# Mutating a nanobody against a MoaD family protein

The nanobody covered a mostly helical face of its target, a MoaD family protein from Eubacteriales. That surface mixed acidic and hydrophobic side chains, with basic residues on the loops alongside. All structures and effects here came from computer prediction, and real binding may differ.

Target: MIEIRLKTILGIVNLVGGLKEQKVYIEQDARVFDLLEILVLKYGHEFKQKIFDDSMEINRGIAMFINGRNIYALDGLKTKLCLGDEFLIFPPVGGG

Starting nanobody: EVQLVESGGGLVQAGGSLRLSCVASGITFLSWKMAWYRQPPGNERDWVATIDYDDTEYADSVKGRFTVSRDNAKNTLYLQMNSLEPEDTATYYCWDKLRKIWGQGTLVTVSS

Folding the sequences together gives this model.
Amino acid sequence: MIEIRLKTILGIVNLVGGLKEQKVYIEQDARVFDLLEILVLKYGHEFKQKIFDDSMEINRGIAMFINGRNIYALDGLKTKLCLGDEFLIFPPVGGG
Amino acid sequence: EVQLVESGGGLVQAGGSLRLSCVASGITFLSWKMAWYRQPPGNERDWVATIDYDDTEYADSVKGRFTVSRDNAKNTLYLQMNSLEPEDTATYYCWDKLRKIWGQGTLVTVSS
Repeated sequence: MIEIRLKTILGIVNLVGGLKEQKVYIEQDARVFDLLEILVLKYGHEFKQKIFDDSMEINRGIAMFINGRNIYALDGLKTKLCLGDEFLIFPPVGGG
Repeated sequence: EVQLVESGGGLVQAGGSLRLSCVASGITFLSWKMAWYRQPPGNERDWVATIDYDDTEYADSVKGRFTVSRDNAKNTLYLQMNSLEPEDTATYYCWDKLRKIWGQGTLVTVSS
């Protein structure tokens, strides 16, 4: 098991128990989509619907970062997580 | 309670085809890493195929004949079995890696 720091902001905070920061423990060699699966198991349907559509694709405008780098500058959902990584999820900061 | 339920098994003649389904109930999503296993009569469970996100792998004995796929909107895993042989006779099980649960199995019998 490795420890990841999960950070969330705005409307996502209430979907993860009101915690802006929390520790999450995942298996060695876990990837971003593995972490998201565990979070859906832990926080349920409302979290799932915020992050994923019905086909389990990431909803438009959701942004995810590992140590400040957008995951799509890495390997996207297949990006591996390492011990002590900071994982940030937030809704888009839209022009509105 | 989370359960996996396989269906689509039956009796088929050699050279035939079957499509197995594995439906997850009690959950809102199918795990990204799923697999099919089979247990021939009197033998242990053998790995058949794995789907991991969008990657698939197959046992050599079924490669080219079997195809694993998923429909996330229906929470269903599929195994398309073509060119069936008597040696494919087994109870087929789906496996959920995340939840570490097995389905109840569906029997496939391939006759000569």

Numbering ran sequentially along each chain, with no antibody scheme applied. Every mutation was in the binder, and each mutant was built on and compared with the baseline, the best design up to that point.

## CDR1 and its neighbours on the helical face

The first mutant carried W32S and D52Q, and its predicted outcome was a loss of affinity. In CDR1, W32 had rested against target F33, E37 and M56. Serine added a hydrogen bond to target E37 but kept only the packing on target F33. In CDR2, glutamine gave up D52's salt bridge to target R31. Either loss could have been responsible.

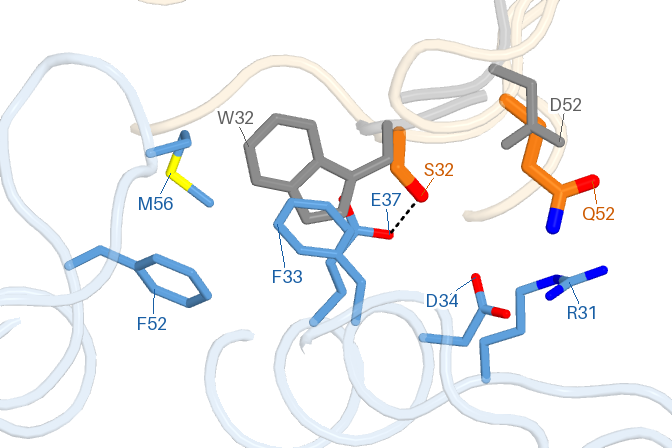
W32S and D52Q near target R31, F33, E37 and M56, with old side chains gray, new ones orange and target residues blue. Each close-up shows one of several predicted models, with close polar atoms joined by dashes; the discussion ignores those that don't recur across predictions.

With T28Y and L98K, the complex was likely about as tight as before, so the baseline stayed. Tyrosine traded a backbone hydrogen bond to target K48 for packing against target V40, G44 and H45. In CDR3, lysine only grazed target E37 and L41, where leucine had packed. The changes may have offset each other.

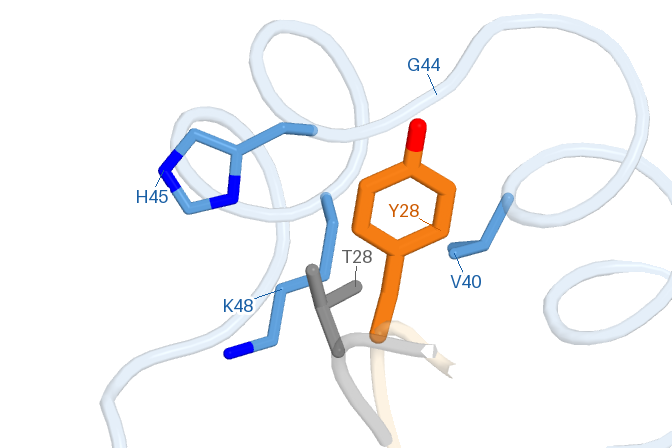
T28Y with target V40, G44, H45 and K48.

Following W32Y, K33R and D52S, the modelled complex was more stable, and this mutant became the baseline. Tyrosine kept tryptophan's contacts and added a hydrogen bond to the backbone of target M56. Whereas K33 had hardly reached the target, arginine lay against target F33 and formed a salt bridge with target D34, despite the nearby positive charge of target R31. Serine surrendered the salt bridge at position 52. No single mutation could be credited.

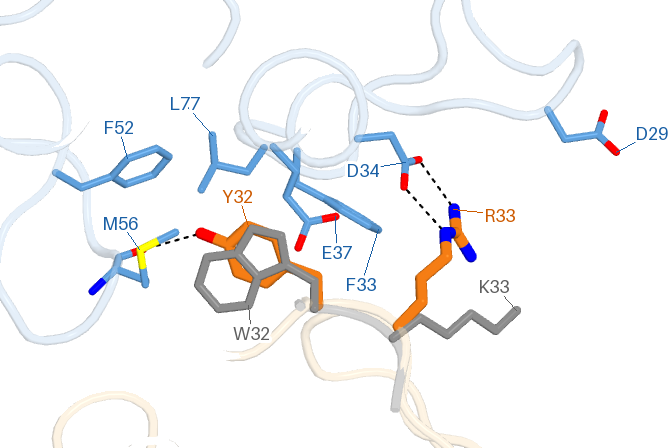
W32Y and K33R with target F33, D34, E37 and M56.

## CDR2 beside target K78

L30I with D55G was expected to lower affinity sharply. L30 had only brushed target E37, whereas D55 had formed a salt bridge with target K78. The mutant could not be placed reliably on the target, so blaming the lost charge was plausible but unproven.

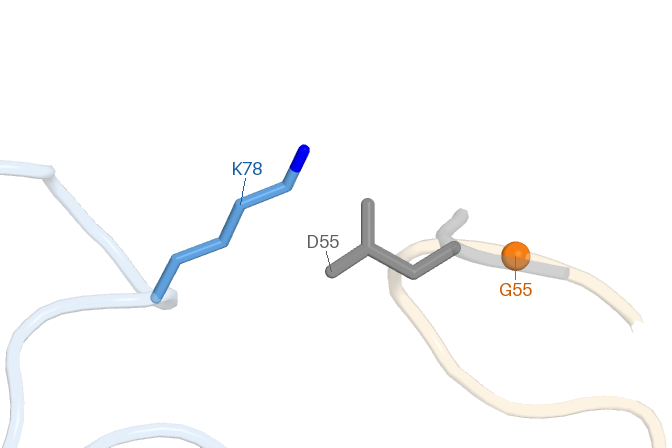
D55G beside target K78.

The computed binding call for Y53W with D55A was a large loss. Y53 had nestled against target F33, L77 and K78. No dependable pose emerged, and either the bulkier ring or the missing carboxylate could have been the cause.

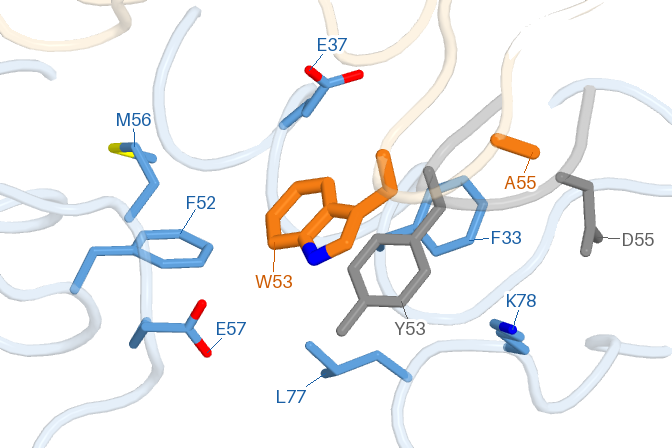
Y53W and D55A with target F33, L77 and K78.

## CDR1 around target E37

According to the structural model, the reversion Y32W increased binding, and it was carried forward. Tryptophan packed on the same target residues, F33, E37 and M56, without tyrosine's hydrogen bond to the target M56 backbone. Nearby, binder S31 gained a hydrogen bond to target E37, while binder F29 left target L41. The larger ring probably filled this site better, which suggested that the earlier gain had come from K33R, D52S or both.

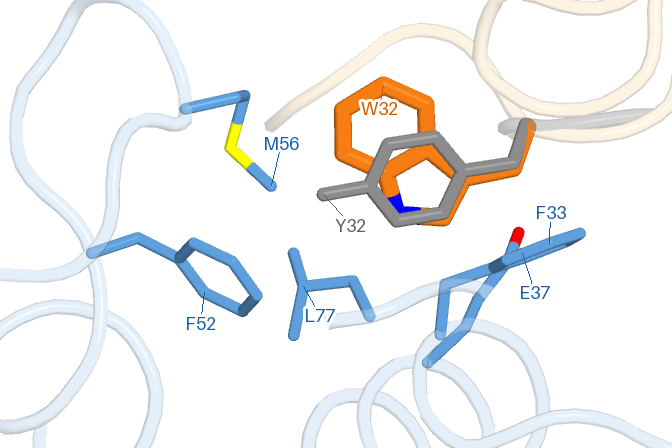
Y32W with target F33, E37 and M56.

For F29E, the prediction was a loss of affinity. Glutamate formed a salt bridge with target K48 but abandoned phenylalanine's packing on target E37, V40 and M56. Hydrogen bonds from binder T28 and S31 went too. An ion pair apparently could not repay those losses.

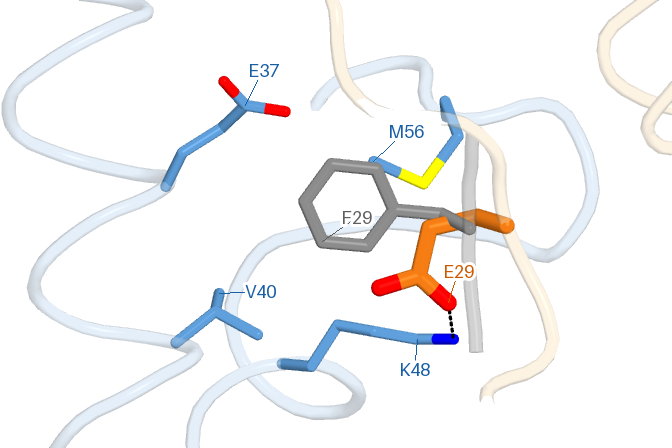
F29E with target E37, V40, K48 and M56.

## Binder Y53 and the surrounding loops

The complex bearing Y53L, D54I and R99L was likely much looser. This mutant removed the aromatic ring at 53 and D54's salt bridge to target K78, while R99 in CDR3 had made only glancing contact. With no trustworthy pose, the effects could not be separated.

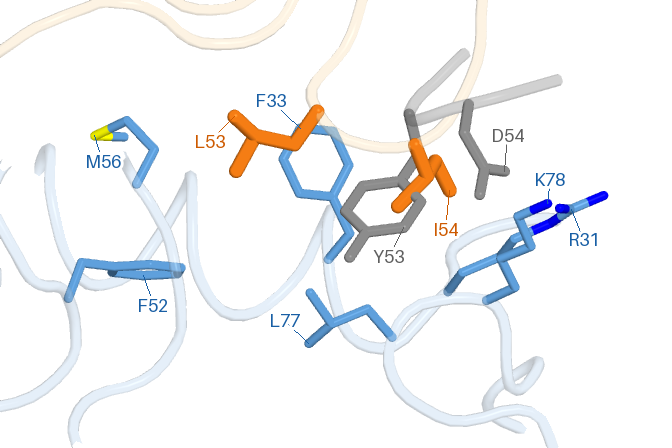
Y53L and D54I with target F33, L77 and K78.

Following Y53H alone, the modelled complex was far less stable. Histidine still sat against target F33, L77 and K78, so the contacts did not explain the drop. A smaller, more polar ring may have suited this largely hydrophobic spot poorly.

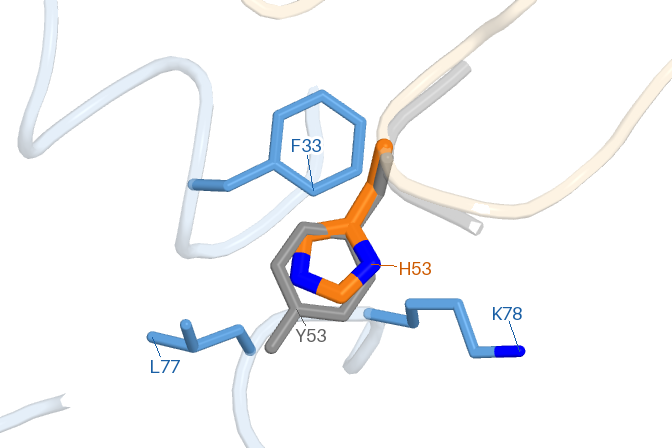
Y53H with target F33, L77 and K78.

S31D with Y53F was expected to weaken binding greatly. S31 had hydrogen-bonded to target E37, so aspartate there risked repulsion between like charges, while phenylalanine removed Y53's hydroxyl. The model found no convincing pose in which to check either idea.

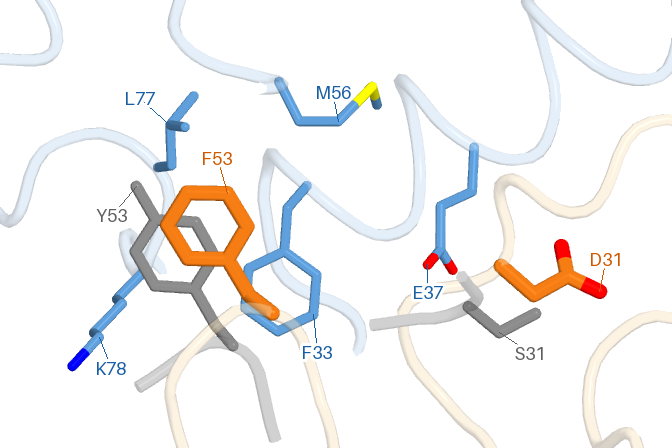
S31D and Y53F with target F33, E37, L77 and K78.

The predicted call for F29K, S31H and D55W was also a large loss. Together they replaced a hydrophobic ring, a hydrogen-bond partner of target E37 and a charge partner of target K78. Placement became uncertain, and no one mutation could be blamed.

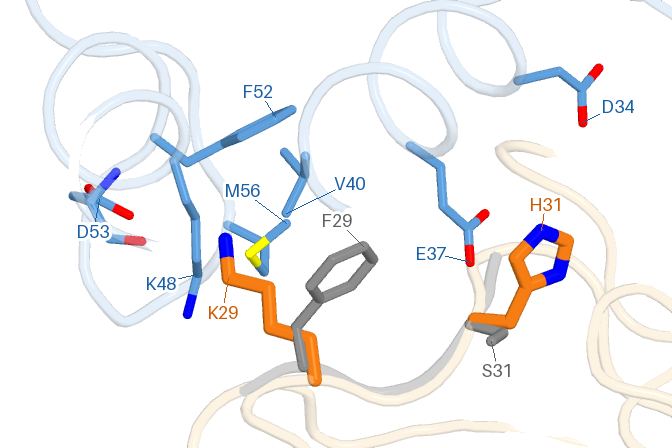
F29K and S31H, laid onto the baseline's pose, with target E37, V40 and M56.

## CDR1 near target F33 and D34

In the model, R33N left binding essentially unaffected, and the baseline kept arginine. Asparagine hydrogen-bonded to target D34 and E37 in place of arginine's salt bridge and packing. With the positive charge gone from beside target R31, binder D55 paired with that residue. The salt bridge to target D34 therefore seemed replaceable by other polar contacts.

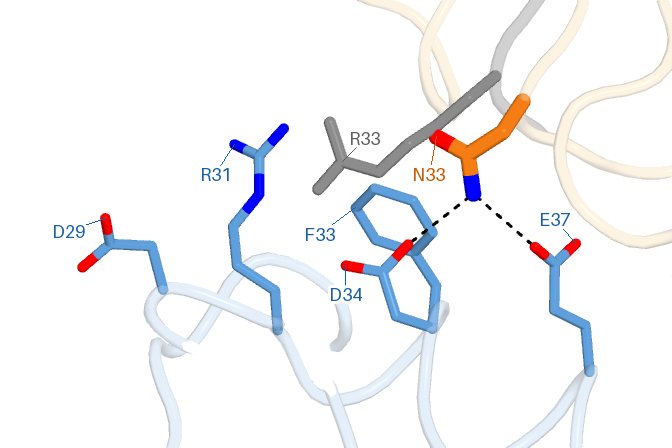
R33N with target R31, F33, D34 and E37.

W32L with Y53F gave a predicted loss of affinity. Both new side chains kept their predecessors' partners, although binder T28 lost its backbone hydrogen bond to target K48 and binder D54 stopped packing on target K78. Leucine's smaller surface or the missing hydroxyl may have mattered. Since F53 allowed a pose here, S31D had probably contributed to the larger drop seen earlier.

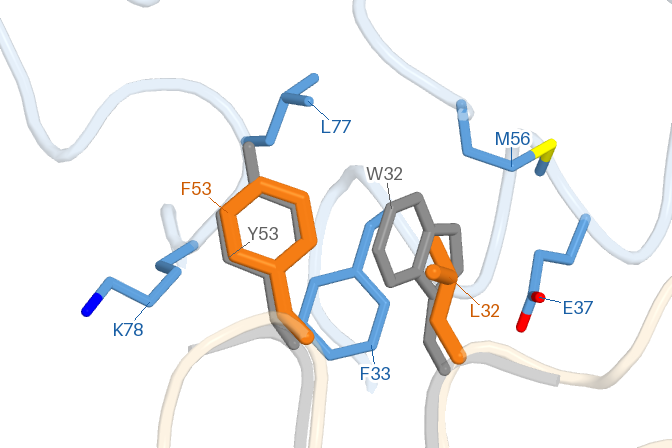
W32L and Y53F with target F33, E37, M56, L77 and K78.

With F29W and R33W, the complex was likely looser. W29 hydrogen-bonded to target E37 and spread over target V40, L41, K48 and M56, but binder T28 lost its bond to target K48. W33 made no lasting contact. Unlike asparagine, it offered target D34 nothing in place of arginine, which may have contributed.

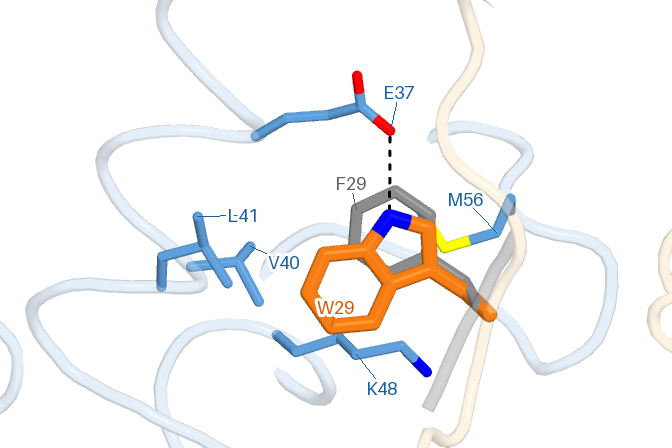
F29W with target E37, V40, L41, K48 and M56.

## CDR3 over target I38 and L41

Following L98F and R99Y, the modelled complex was more stable, and this pair joined the baseline. Phenylalanine kept leucine's packing on target E37 and L41 and extended it to target I38. Tyrosine at 99 stayed peripheral, as arginine had been. CDR1 also shifted: binder I27 engaged target H45 and K48, while binder F29 moved off target E37 and V40. Fuller coverage of the hydrophobic helix surface was a plausible reason, though neither mutation was tested alone.

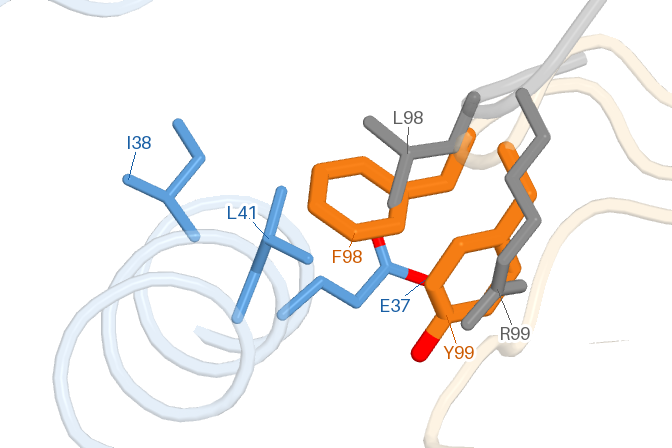
L98F and R99Y with target E37, I38 and L41.

## CDR2 and the loops across the interface

D55S on its own was expected to reduce affinity drastically. Serine could not supply aspartate's salt bridge to target K78, and no reliable pose remained. This single mutation pointed to the carboxylate as an anchor, consistent with the glycine, alanine and tryptophan mutants at that position.

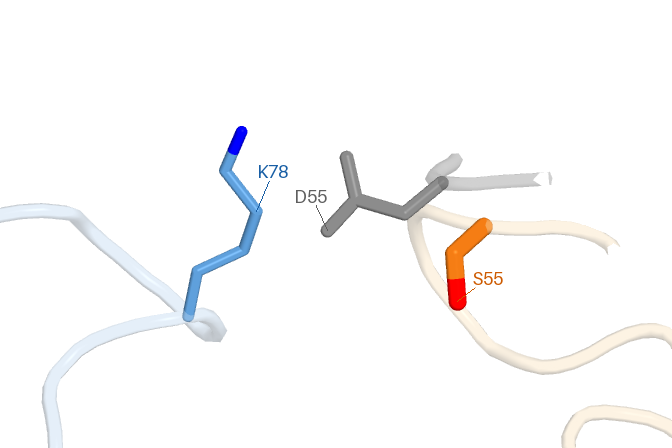
D55S beside target K78.

The computed call for S31M, D54N and F98N was a large loss. M31 made a backbone hydrogen bond to target E37, which serine by then only skimmed. N54 reduced the salt bridge with target K78 to a hydrogen bond. N98 hydrogen-bonded to target D34 and E37 but no longer covered target L41, and binder D96 ended up near the like-charged target E37. The new hydrogen bonds apparently did not make up for lost charge pairing and hydrophobic packing.

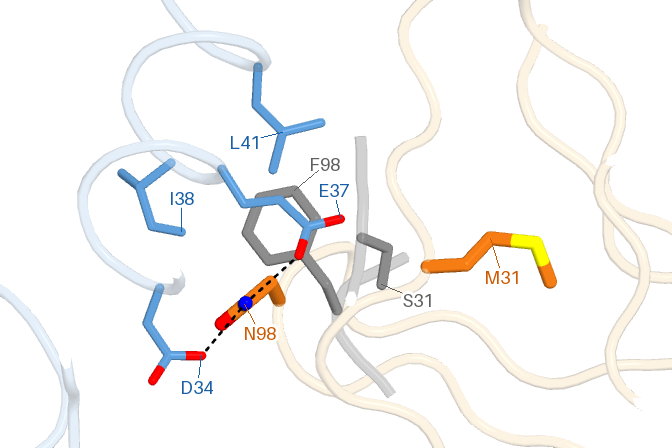
S31M and F98N with target D34, E37, I38 and L41.

According to the model, F29I, Y53R and F98M together decreased binding severely. F29 had by then been holding target K48 through its backbone, while Y53 and F98 had packed their rings on the target. With all these aromatics replaced, the binder could not be positioned with confidence.

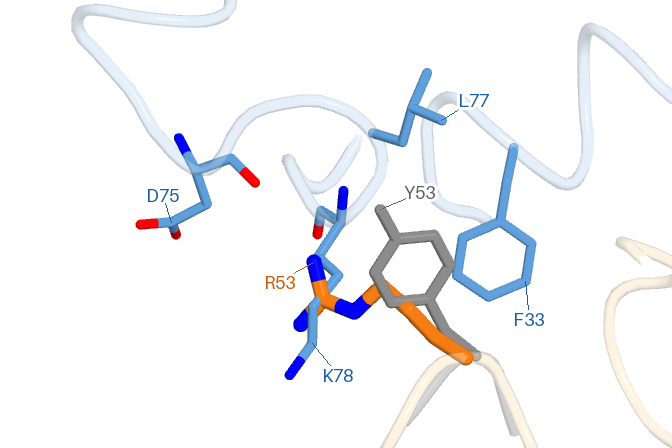
Y53R, laid onto the baseline's pose, with target F33, L77 and K78.

For Y53R alone, the predicted outcome was again a large loss of affinity with no credible pose, so it could have accounted for the previous result by itself. Arginine probably fitted poorly against target F33 and L77, and it would have brought a positive charge close to target K78.

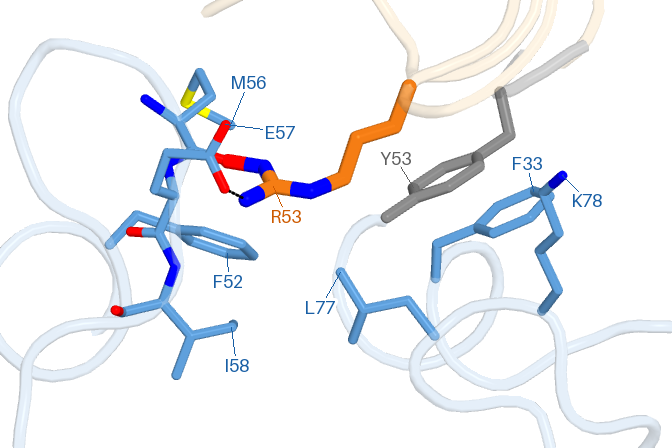
Y53R with target F33, L77 and K78.

## The whole interface

The best design carried K33R, D52S, L98F and R99Y. It had a confidently modelled interface and was predicted to bind far better than the starting nanobody.

Final nanobody: EVQLVESGGGLVQAGGSLRLSCVASGITFLSWRMAWYRQPPGNERDWVATISYDDTEYADSVKGRFTVSRDNAKNTLYLQMNSLEPEDTATYYCWDKFYKIWGQGTLVTVSS

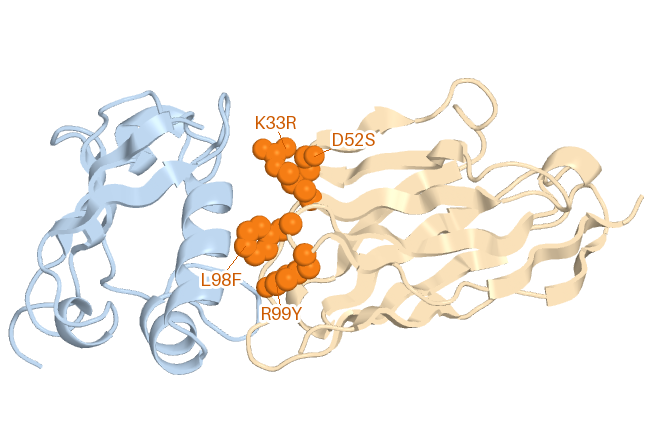
The final complex, with the target pale blue, the binder pale orange and side chains that differ from the start as orange spheres.

The predictions favored aromatic side chains over this target's hydrophobic patches: binder W32 on target F33, E37, F52 and M56, binder Y53 on target F33, L77 and K78, and binder F98 on target E37, I38 and L41. Tryptophan beat tyrosine directly at 32, and every mutant that replaced Y53 fared worse. The support for F98 came only from combined mutations.

They also favored negative charge facing target K78, clearly at binder D55 and probably at D54. Binder position 33 accepted either arginine or asparagine as a polar partner for target D34. The front of CDR1 was more adaptable, ending with backbone hydrogen bonds to target H45 and K48 and with binder L30 on target V40, F52 and M56.

The changes to avoid, by these predictions, were removing D55's charge, putting histidine or arginine at binder 53, and trading hydrophobic packing for an ion pair, as F29E did.